Researcher: A glutamine on a helix of the target, a DUF3168 domain-containing protein, has an antibody loop gathered around it. The antibody is an Fv, and these are the sequences.

Target: MADPSVALQIALYQHLTAALTVPVFDSVPECTPYPYVVIDSEIASNASPLSGKKREDRLLYLSVWSDYQGQTEVKRINAEIAEAMDGIKLPLSTGRSVAVRVLRTSSNREPDGRTYMGAVTLRIITQH

Starting Fv: VH: QVQLQESGPGLVKPSQTLSLTCSFSGFSLSAIGIAVGWIRQPSGKGLEWLAYIFSLDVKYYNPSLKSRLTISKDTSKNQVSLKITSVTAADTAVYFCARLDNKIPYYWGQGTLVTVSS VL: DIQMTQSTSSLSASVGDRVTITCRASQRIGGYLAWYQQKPGKAVKLLIYYAKNLQSGVPSRFSGSGSGTDYTLTISSLQQEDFATYFCQQALSPRLTFGQGTKLEIK

Co-folded model of the target and the binder:
Amino acid sequence: MADPSVALQIALYQHLTAALTVPVFDSVPECTPYPYVVIDSEIASNASPLSGKKREDRLLYLSVWSDYQGQTEVKRINAEIAEAMDGIKLPLSTGRSVAVRVLRTSSNREPDGRTYMGAVTLRIITQH
Amino acid sequence: QVQLQESGPGLVKPSQTLSLTCSFSGFSLSAIGIAVGWIRQPSGKGLEWLAYIFSLDVKYYNPSLKSRLTISKDTSKNQVSLKITSVTAADTAVYFCARLDNKIPYYWGQGTLVTVSS
Amino acid sequence: DIQMTQSTSSLSASVGDRVTITCRASQRIGGYLAWYQQKPGKAVKLLIYYAKNLQSGVPSRFSGSGSGTDYTLTISSLQQEDFATYFCQQALSPRLTFGQGTKLEIK
């Protein structure tokens, strides 16, 4: 069974786009207005048993971007992501999502003093 | 060369089920971020979104019509279908299918007129 | 639900005029707004996405502006082929909603 990394990217994109009140991007087009969510990066670690299907522990990093003055918009969007993702079953085109958990959220004002970034880290266990 | 084309019955009697098919080319529904959806326009009226669907069967329906709508796909044929049950004269419209990216219909079909005869 | 209002249902203008069509959202939409052109007997055409970005193949006389709840589509020098109906659409909410349309007529 093929590696599920691409299938997971597609599934996250489709799920979050339907669930969230803001746009979701893999790559942000030029001149895109705030707010939005980006599916940033993935770190996959081997968690396979010696026999049977391959199992990987994946950290997925989502970022939230806003120009609303104050942290309330990024915190609201972080909460939307957490509610949409934590504990769900996420169907994949190849491989299987075994578990989805929200590990952490954070929010910060960026150095320019005008932009705020939220962050959500997901842990996703896959088999294939 | 993204293309979408609607096909439908043209004429439907009240209380029957309206079935529509969107055939598309120049893209795959499995491409990241792509949905196909349906929008309708009664004569001389505005546009009303009905539903959209992604390759993994993530579906979203207009809540005002949800009980009457079913959207489905056949990925191998590059087709998306819509059924509307219990039609009335209010369902008379031109029906468009469209390819959406982040809730924007970038590419539209030509539309197909469906008349619900009285 | 985010309601989109185009307060003007029809607008008369002459070739060469500068035309402005307005659209108001019932809440802040952050610039996630699209403009469409519909001509009789023709498919709907996307003109502007994300309030300001011109879609490929759309003439540069079209431009979009606005923020928050108030948005405008401007045609800088109206051409004969621009007589059509124009719709706005919010792209923030998963529940897509459109303005009622503004029909642009000659004279």

How does the Fv sit on this site?

Modeller: All structures and effects on binding here are model predictions, with no experiment behind them. Numbering is sequential along each chain; HC and LC mark the antibody's heavy and light chains, and unprefixed residues are the target's. That glutamine is Q14. CDR-H1 and CDR-H2 lie along its helix, CDR-H3 reaches Y13 and the backbone where the helix ends, and the light chain covers the loops around P23 and P33.

Researcher: Begin with LC Y32L. This CDR-L1 tyrosine rests against P23, P33, Y34 and P35, and hydrogen bonds to the backbone of P33 and P35.

Modeller: Predicted affinity is about the same, so the starting design remains the parent sequence, on which the next mutation is made. Leucine touches only P23. Elsewhere, HC Y60 gains contact with A18, HC N102 with T17 and LC Y50 with P23, while HC F54 leaves T17 and LC L92 leaves V22. These shifts may offset what the ring provides.

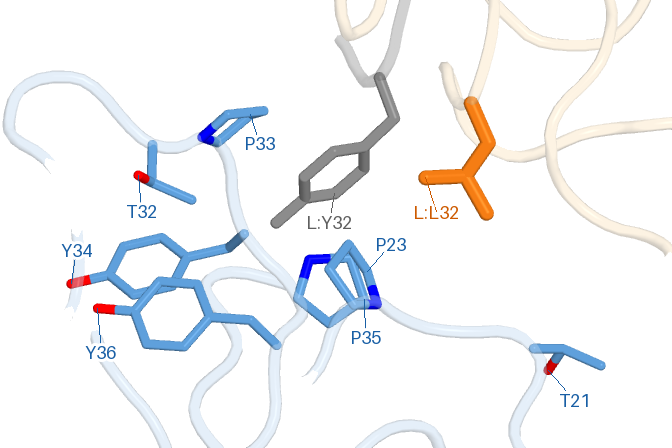
LC Y32L near target P23, P33, Y34 and P35, with the old side chain gray, the new one orange and target residues blue. The close-ups each come from a single predicted structure, whose polar contacts are dashed; the discussion ignores those that don't recur across predictions.

Researcher: What about LC Y32F, which keeps that ring but drops the hydroxyl?

Modeller: The score is essentially level, and tyrosine stays. Phenylalanine lies against P23, T32, P33, Y34 and P35 without the backbone hydrogen bonds. Those bonds apparently add little, perhaps because they only replace bonds to water.

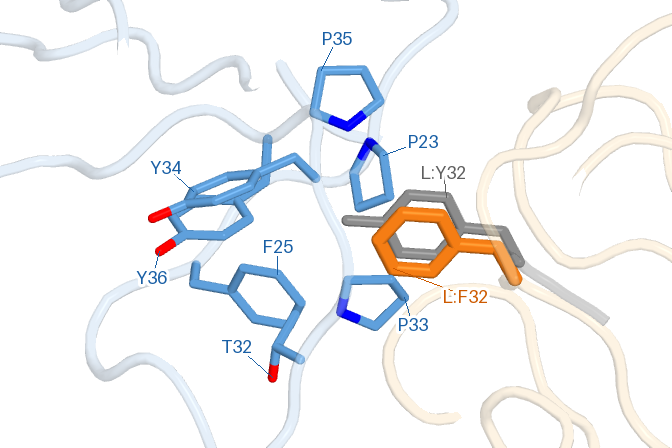
LC Y32F beside target P23 and the stretch from T32 to Y36.

Researcher: In CDR-H3, HC K103 hydrogen bonds to the backbone of T17 and L20. How does HC K103R fare?

Modeller: Predicted affinity is higher, and the mutation enters the parent sequence. Arginine keeps those bonds and also reaches the backbone of V22. Carbonyls at the end of a helix often lack partners, and the broad guanidinium group probably serves them better than lysine's amine. Meanwhile, LC Y32 trades Y34 for T32, HC N102 loses contact with P23, and LC L92 loses T21.

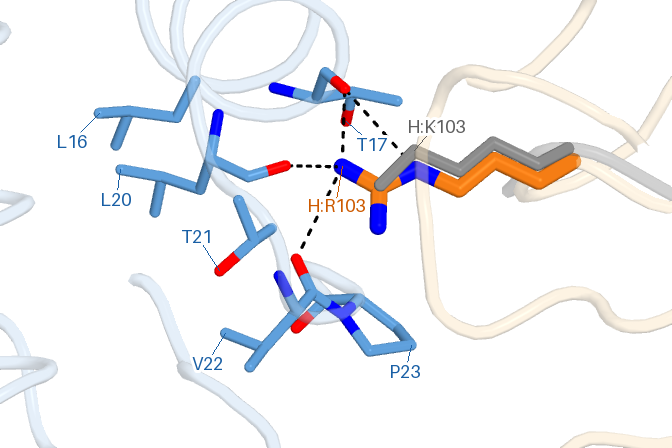
HC K103R with target T17, L20 and V22.

Researcher: HC S55, in CDR-H2, hydrogen bonds to Q14. What happens with HC S55E?

Modeller: It is predicted to destabilize the complex, so serine stays. Glutamate finds no lasting partner on the target, and HC N102 loses its bond to the V24 backbone. The longer, charged side chain probably cannot reproduce serine's short reach to Q14.

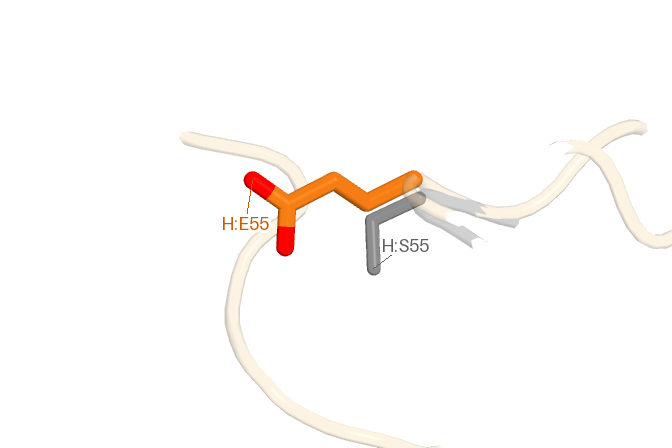
HC S55E, with the old binder laid onto the new pose and no target residue near enough to draw.

Researcher: HC N102, in CDR-H3, now hydrogen bonds to Y13 and the V24 backbone and leans on F25. What does HC N102D do?

Modeller: That variant is inferior by the score and is set aside. Aspartate retains the Y13 bond and the F25 contact but loses the V24 bond. Since the shape hardly changes, a likely cost is placing a negative charge near backbone carbonyls and an aromatic ring.

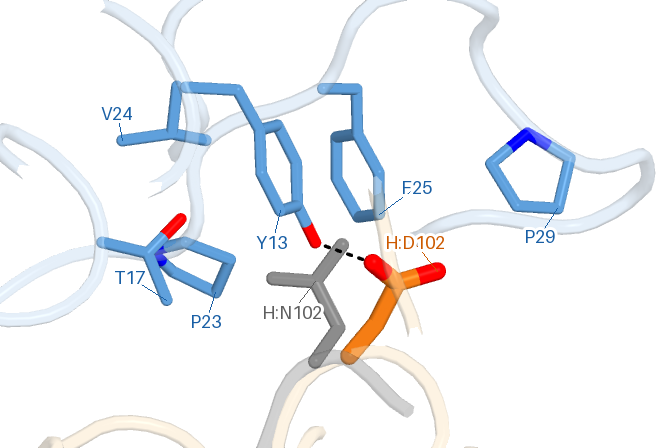
HC N102D among target Y13, V24 and F25.

Researcher: In CDR-H1, HC I32 sits against Q9, I10 and Y13. And HC I32L?

Modeller: There is no appreciable change in predicted affinity, and the parent sequence stands. Leucine keeps I10 and Y13 and exchanges Q9 for D26, suggesting that the branching of this side chain matters little.

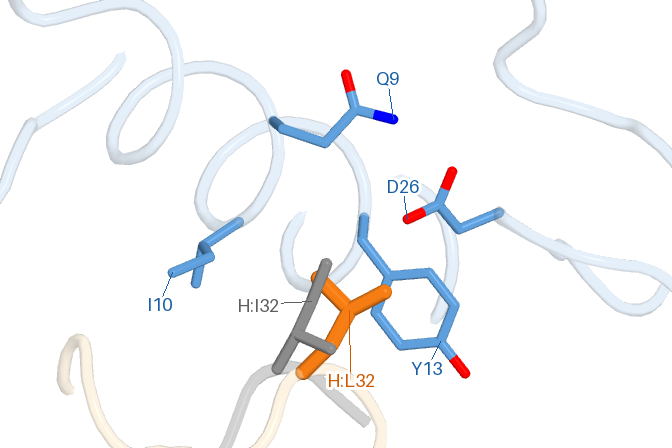
HC I32L with target Q9, I10, Y13 and D26.

Researcher: The ring of HC F54, in CDR-H2, lies over Q14 and T17. What is the result of HC F54D?

Modeller: Predicted affinity is far lower, and phenylalanine stays. The variant cannot be placed reliably on the target, so there are no new contacts to describe. Presumably the ring covers this face of the helix, whereas a small carboxylate offers little surface and is costly to remove from water.

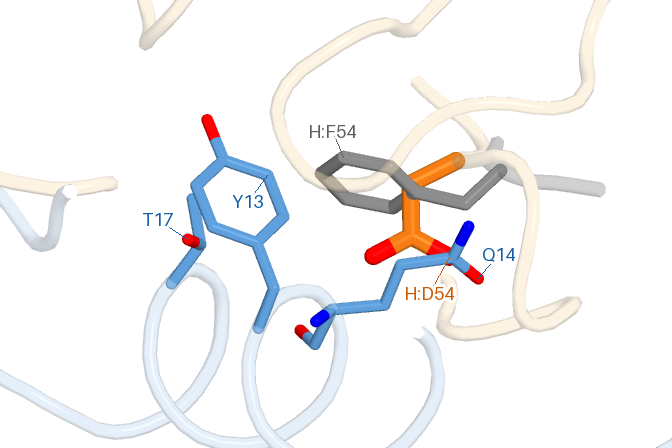
HC F54D laid onto the earlier design's pose, beside target Y13, Q14 and T17.

Researcher: The next round is HC I32A+G33T. The isoleucine contacts Q9, I10 and Y13, and the glycine only grazes Y13.

Modeller: The pair is predicted to stabilize the complex, and both mutations are carried forward. HC A32 touches I10 and hydrogen bonds through its backbone to Q14, while HC T33 settles against Y13. Moving bulk along by one position may let CDR-H1 fit the helix more closely, though this round cannot divide the credit.

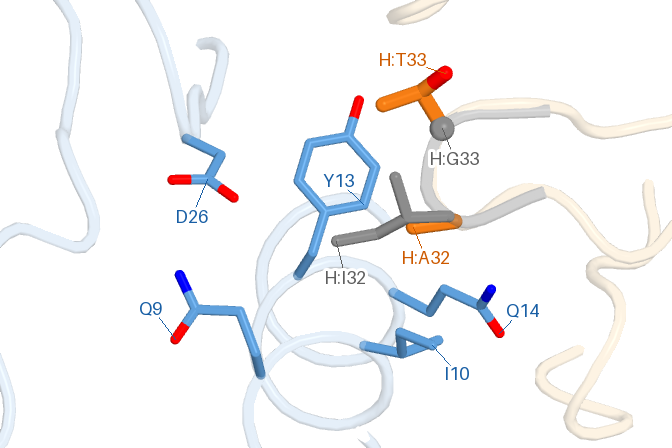
HC I32A+G33T facing target I10, Y13 and Q14.

Researcher: In CDR-L3, LC L92 contacts V22. How does LC L92Y compare?

Modeller: By the score it is inferior, so leucine remains. Tyrosine keeps V22, reaches P35 and hydrogen bonds to R76, but HC N102 loses its V24 bond. The contacts do not clearly explain the result, and they show that a better-connected side chain need not improve the whole interface.

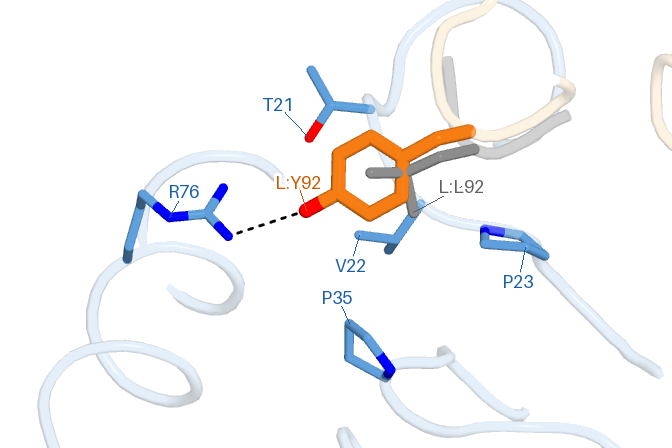
LC L92Y near target V22, P35 and R76.

Researcher: HC N102 bonds to Y13 and the V24 backbone in the current parent sequence. What about HC N102S?

Modeller: Predicted affinity holds roughly steady, and asparagine is retained. Serine bonds only to Y13. The V24 bond therefore looks dispensable, which supports charge as the trouble with aspartate.

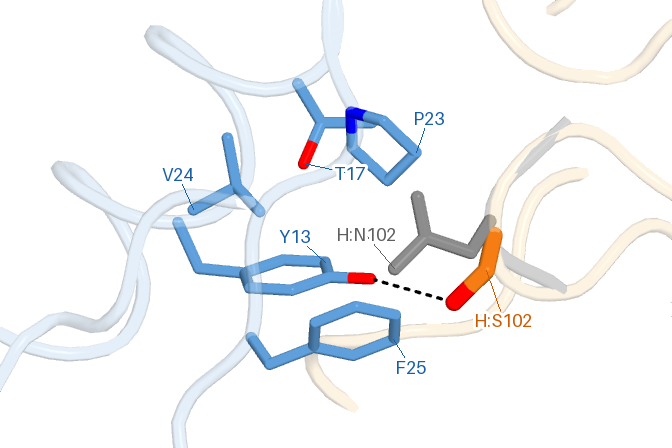
HC N102S with target Y13, V24 and F25.

Researcher: HC L56, in CDR-H2, nestles against I10, A11, Q14 and S93, and its backbone bonds to Q14. What follows from HC L56F?

Modeller: The two designs are comparable by the score, so leucine stays. Phenylalanine contacts A7, I10, A11 and the target's own L92, and the backbone bond to Q14 persists. This patch seems to accept either hydrophobic shape.

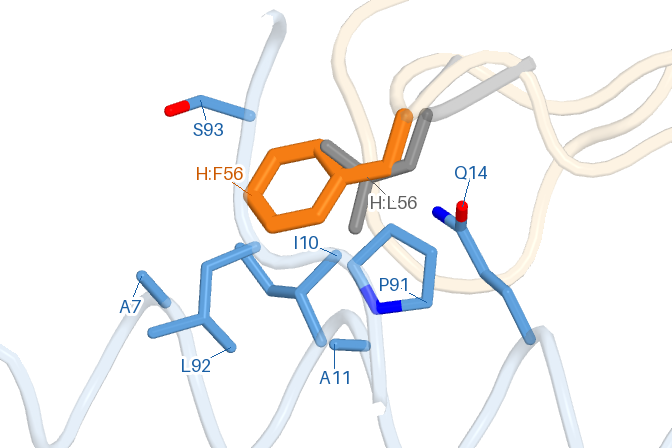
HC L56F among target A7, I10, A11, Q14, L92 and S93.

Researcher: Take HC N102V, replacing the amide that bonds to Y13 and V24 with a nonpolar branch.

Modeller: Predicted affinity is lower, and the mutation is dropped. Valine touches F25 but makes neither hydrogen bond. Set beside serine, it suggests that a polar partner for Y13 is the useful feature here.

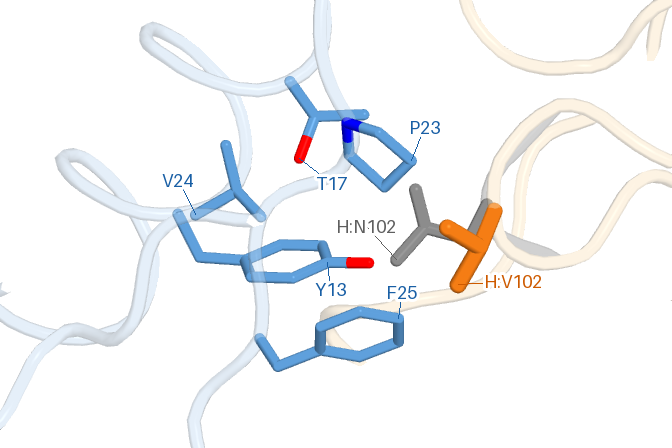
HC N102V beside target Y13, P23, V24 and F25.

Researcher: What about HC A31N+V58S? The alanine, in CDR-H1, only brushes Q14, while the valine, in CDR-H2, rests against it.

Modeller: Together they are predicted to destabilize the complex greatly, and neither is kept. HC N31 remains at the fringe of Q14, and HC S58 makes only glancing contact with Q14 and H15. Losing valine's nonpolar cover over Q14 could contribute, but neither mutation is seen alone.

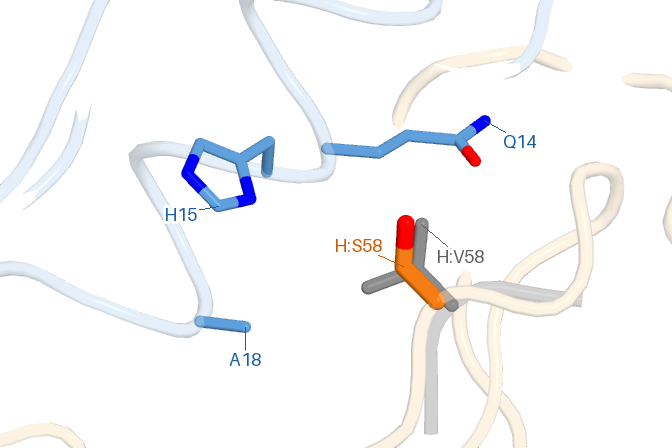
HC V58S with target Q14, H15 and A18.

Researcher: HC N102E puts a longer, acidic side chain where asparagine bonds to Y13 and V24. How does it rank?

Modeller: It is inferior to the parent sequence by the score and is not adopted. Glutamate touches F25 and loses the hydrogen bonds. Elsewhere, HC R103 gains packing against T17, and LC R28 forms salt bridges with D67 and E73. Those gains apparently fail to repay the added charge and the missing Y13 bond.

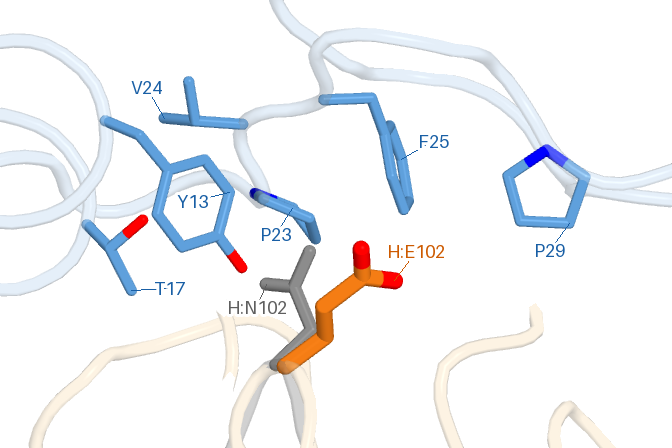
HC N102E near target Y13, T17, V24 and F25.

Researcher: HC T33 lies against Y13, and HC S55 bonds to Q14. What does HC T33G+S55I give?

Modeller: Predicted affinity is much lower, leaving the parent sequence as it is. No dependable arrangement of the complex emerges. Glycine has no side chain to offer Y13 and isoleucine has no hydroxyl for Q14, so the pair may loosen neighbouring holds on the helix.

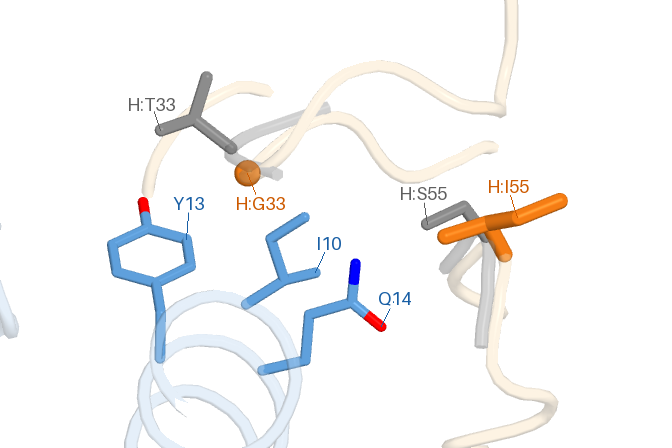
HC T33G+S55I with target I10, Y13 and Q14.

Researcher: And HC T33G alone, removing just the side chain that meets Y13?

Modeller: It is predicted to destabilize the complex, so threonine stays. Glycine scarcely reaches Y13, and HC N102 also loses its bond to that residue. This isolates a benefit of threonine alongside HC A32, perhaps from steadying the Y13 ring. The drop is smaller than in the previous round, implying that HC S55I carries a further cost there.

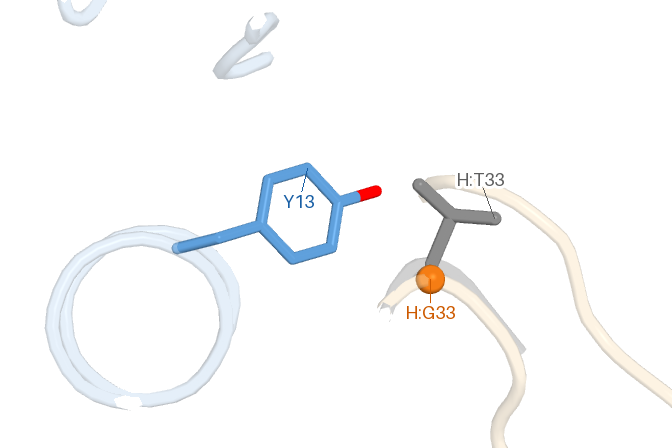
HC T33G next to target Y13.

Researcher: In CDR-L3, LC P94 rests on L20. What is the effect of LC P94N?

Modeller: The variant is superior by the score and becomes the parent sequence. Asparagine keeps contact with L20, adds A18, and hydrogen bonds to the backbone of A18 and A19. Proline cannot donate a hydrogen bond, so the gain plausibly comes from satisfying carbonyls at the end of the helix.

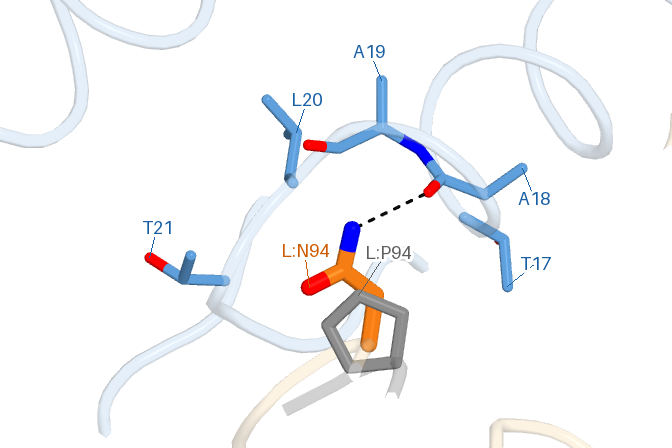
LC P94N beside target A18, A19 and L20.

Researcher: Which design ranks highest overall?

Modeller: The one carrying HC I32A+G33T+K103R and LC P94N. Its predicted affinity is far higher than that of the starting design, and its interface is modelled with confidence.

Final Fv: VH: QVQLQESGPGLVKPSQTLSLTCSFSGFSLSAATIAVGWIRQPSGKGLEWLAYIFSLDVKYYNPSLKSRLTISKDTSKNQVSLKITSVTAADTAVYFCARLDNRIPYYWGQGTLVTVSS VL: DIQMTQSTSSLSASVGDRVTITCRASQRIGGYLAWYQQKPGKAVKLLIYYAKNLQSGVPSRFSGSGSGTDYTLTISSLQQEDFATYFCQQALSNRLTFGQGTKLEIK

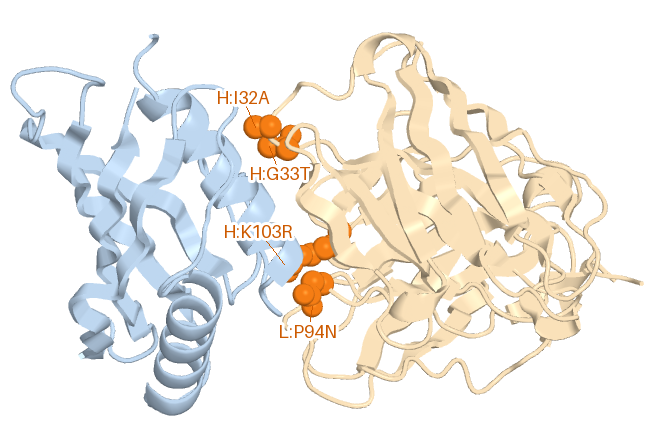
The whole final complex, with the target pale blue, the binder pale orange and side chains that differ from the start as orange spheres.

Researcher: So what does this target want from a binder?

Modeller: The predictions favor hydrogen bond donors facing the backbone from T17 to V22, supplied by arginine at HC 103 and asparagine at LC 94. Around Y13, they favor threonine at HC 33, paired here with alanine at HC 32, and a small, neutral, polar residue such as asparagine or serine at HC 102. Around Q14, they favor an aromatic ring at HC 54, serine at HC 55 and a hydrophobic side chain at HC 56, where leucine and phenylalanine do about equally well. LC 32 is similarly tolerant, accepting tyrosine, phenylalanine or leucine.

They disfavor acidic residues at HC 54, 55 and 102, valine at HC 102, glycine at HC 33, especially with isoleucine at HC 55, tyrosine in place of leucine at LC 92, and the pair HC A31N+V58S. Overall, the preferred binder fits closely over the helix with uncharged side chains and offers donors where the helix ends.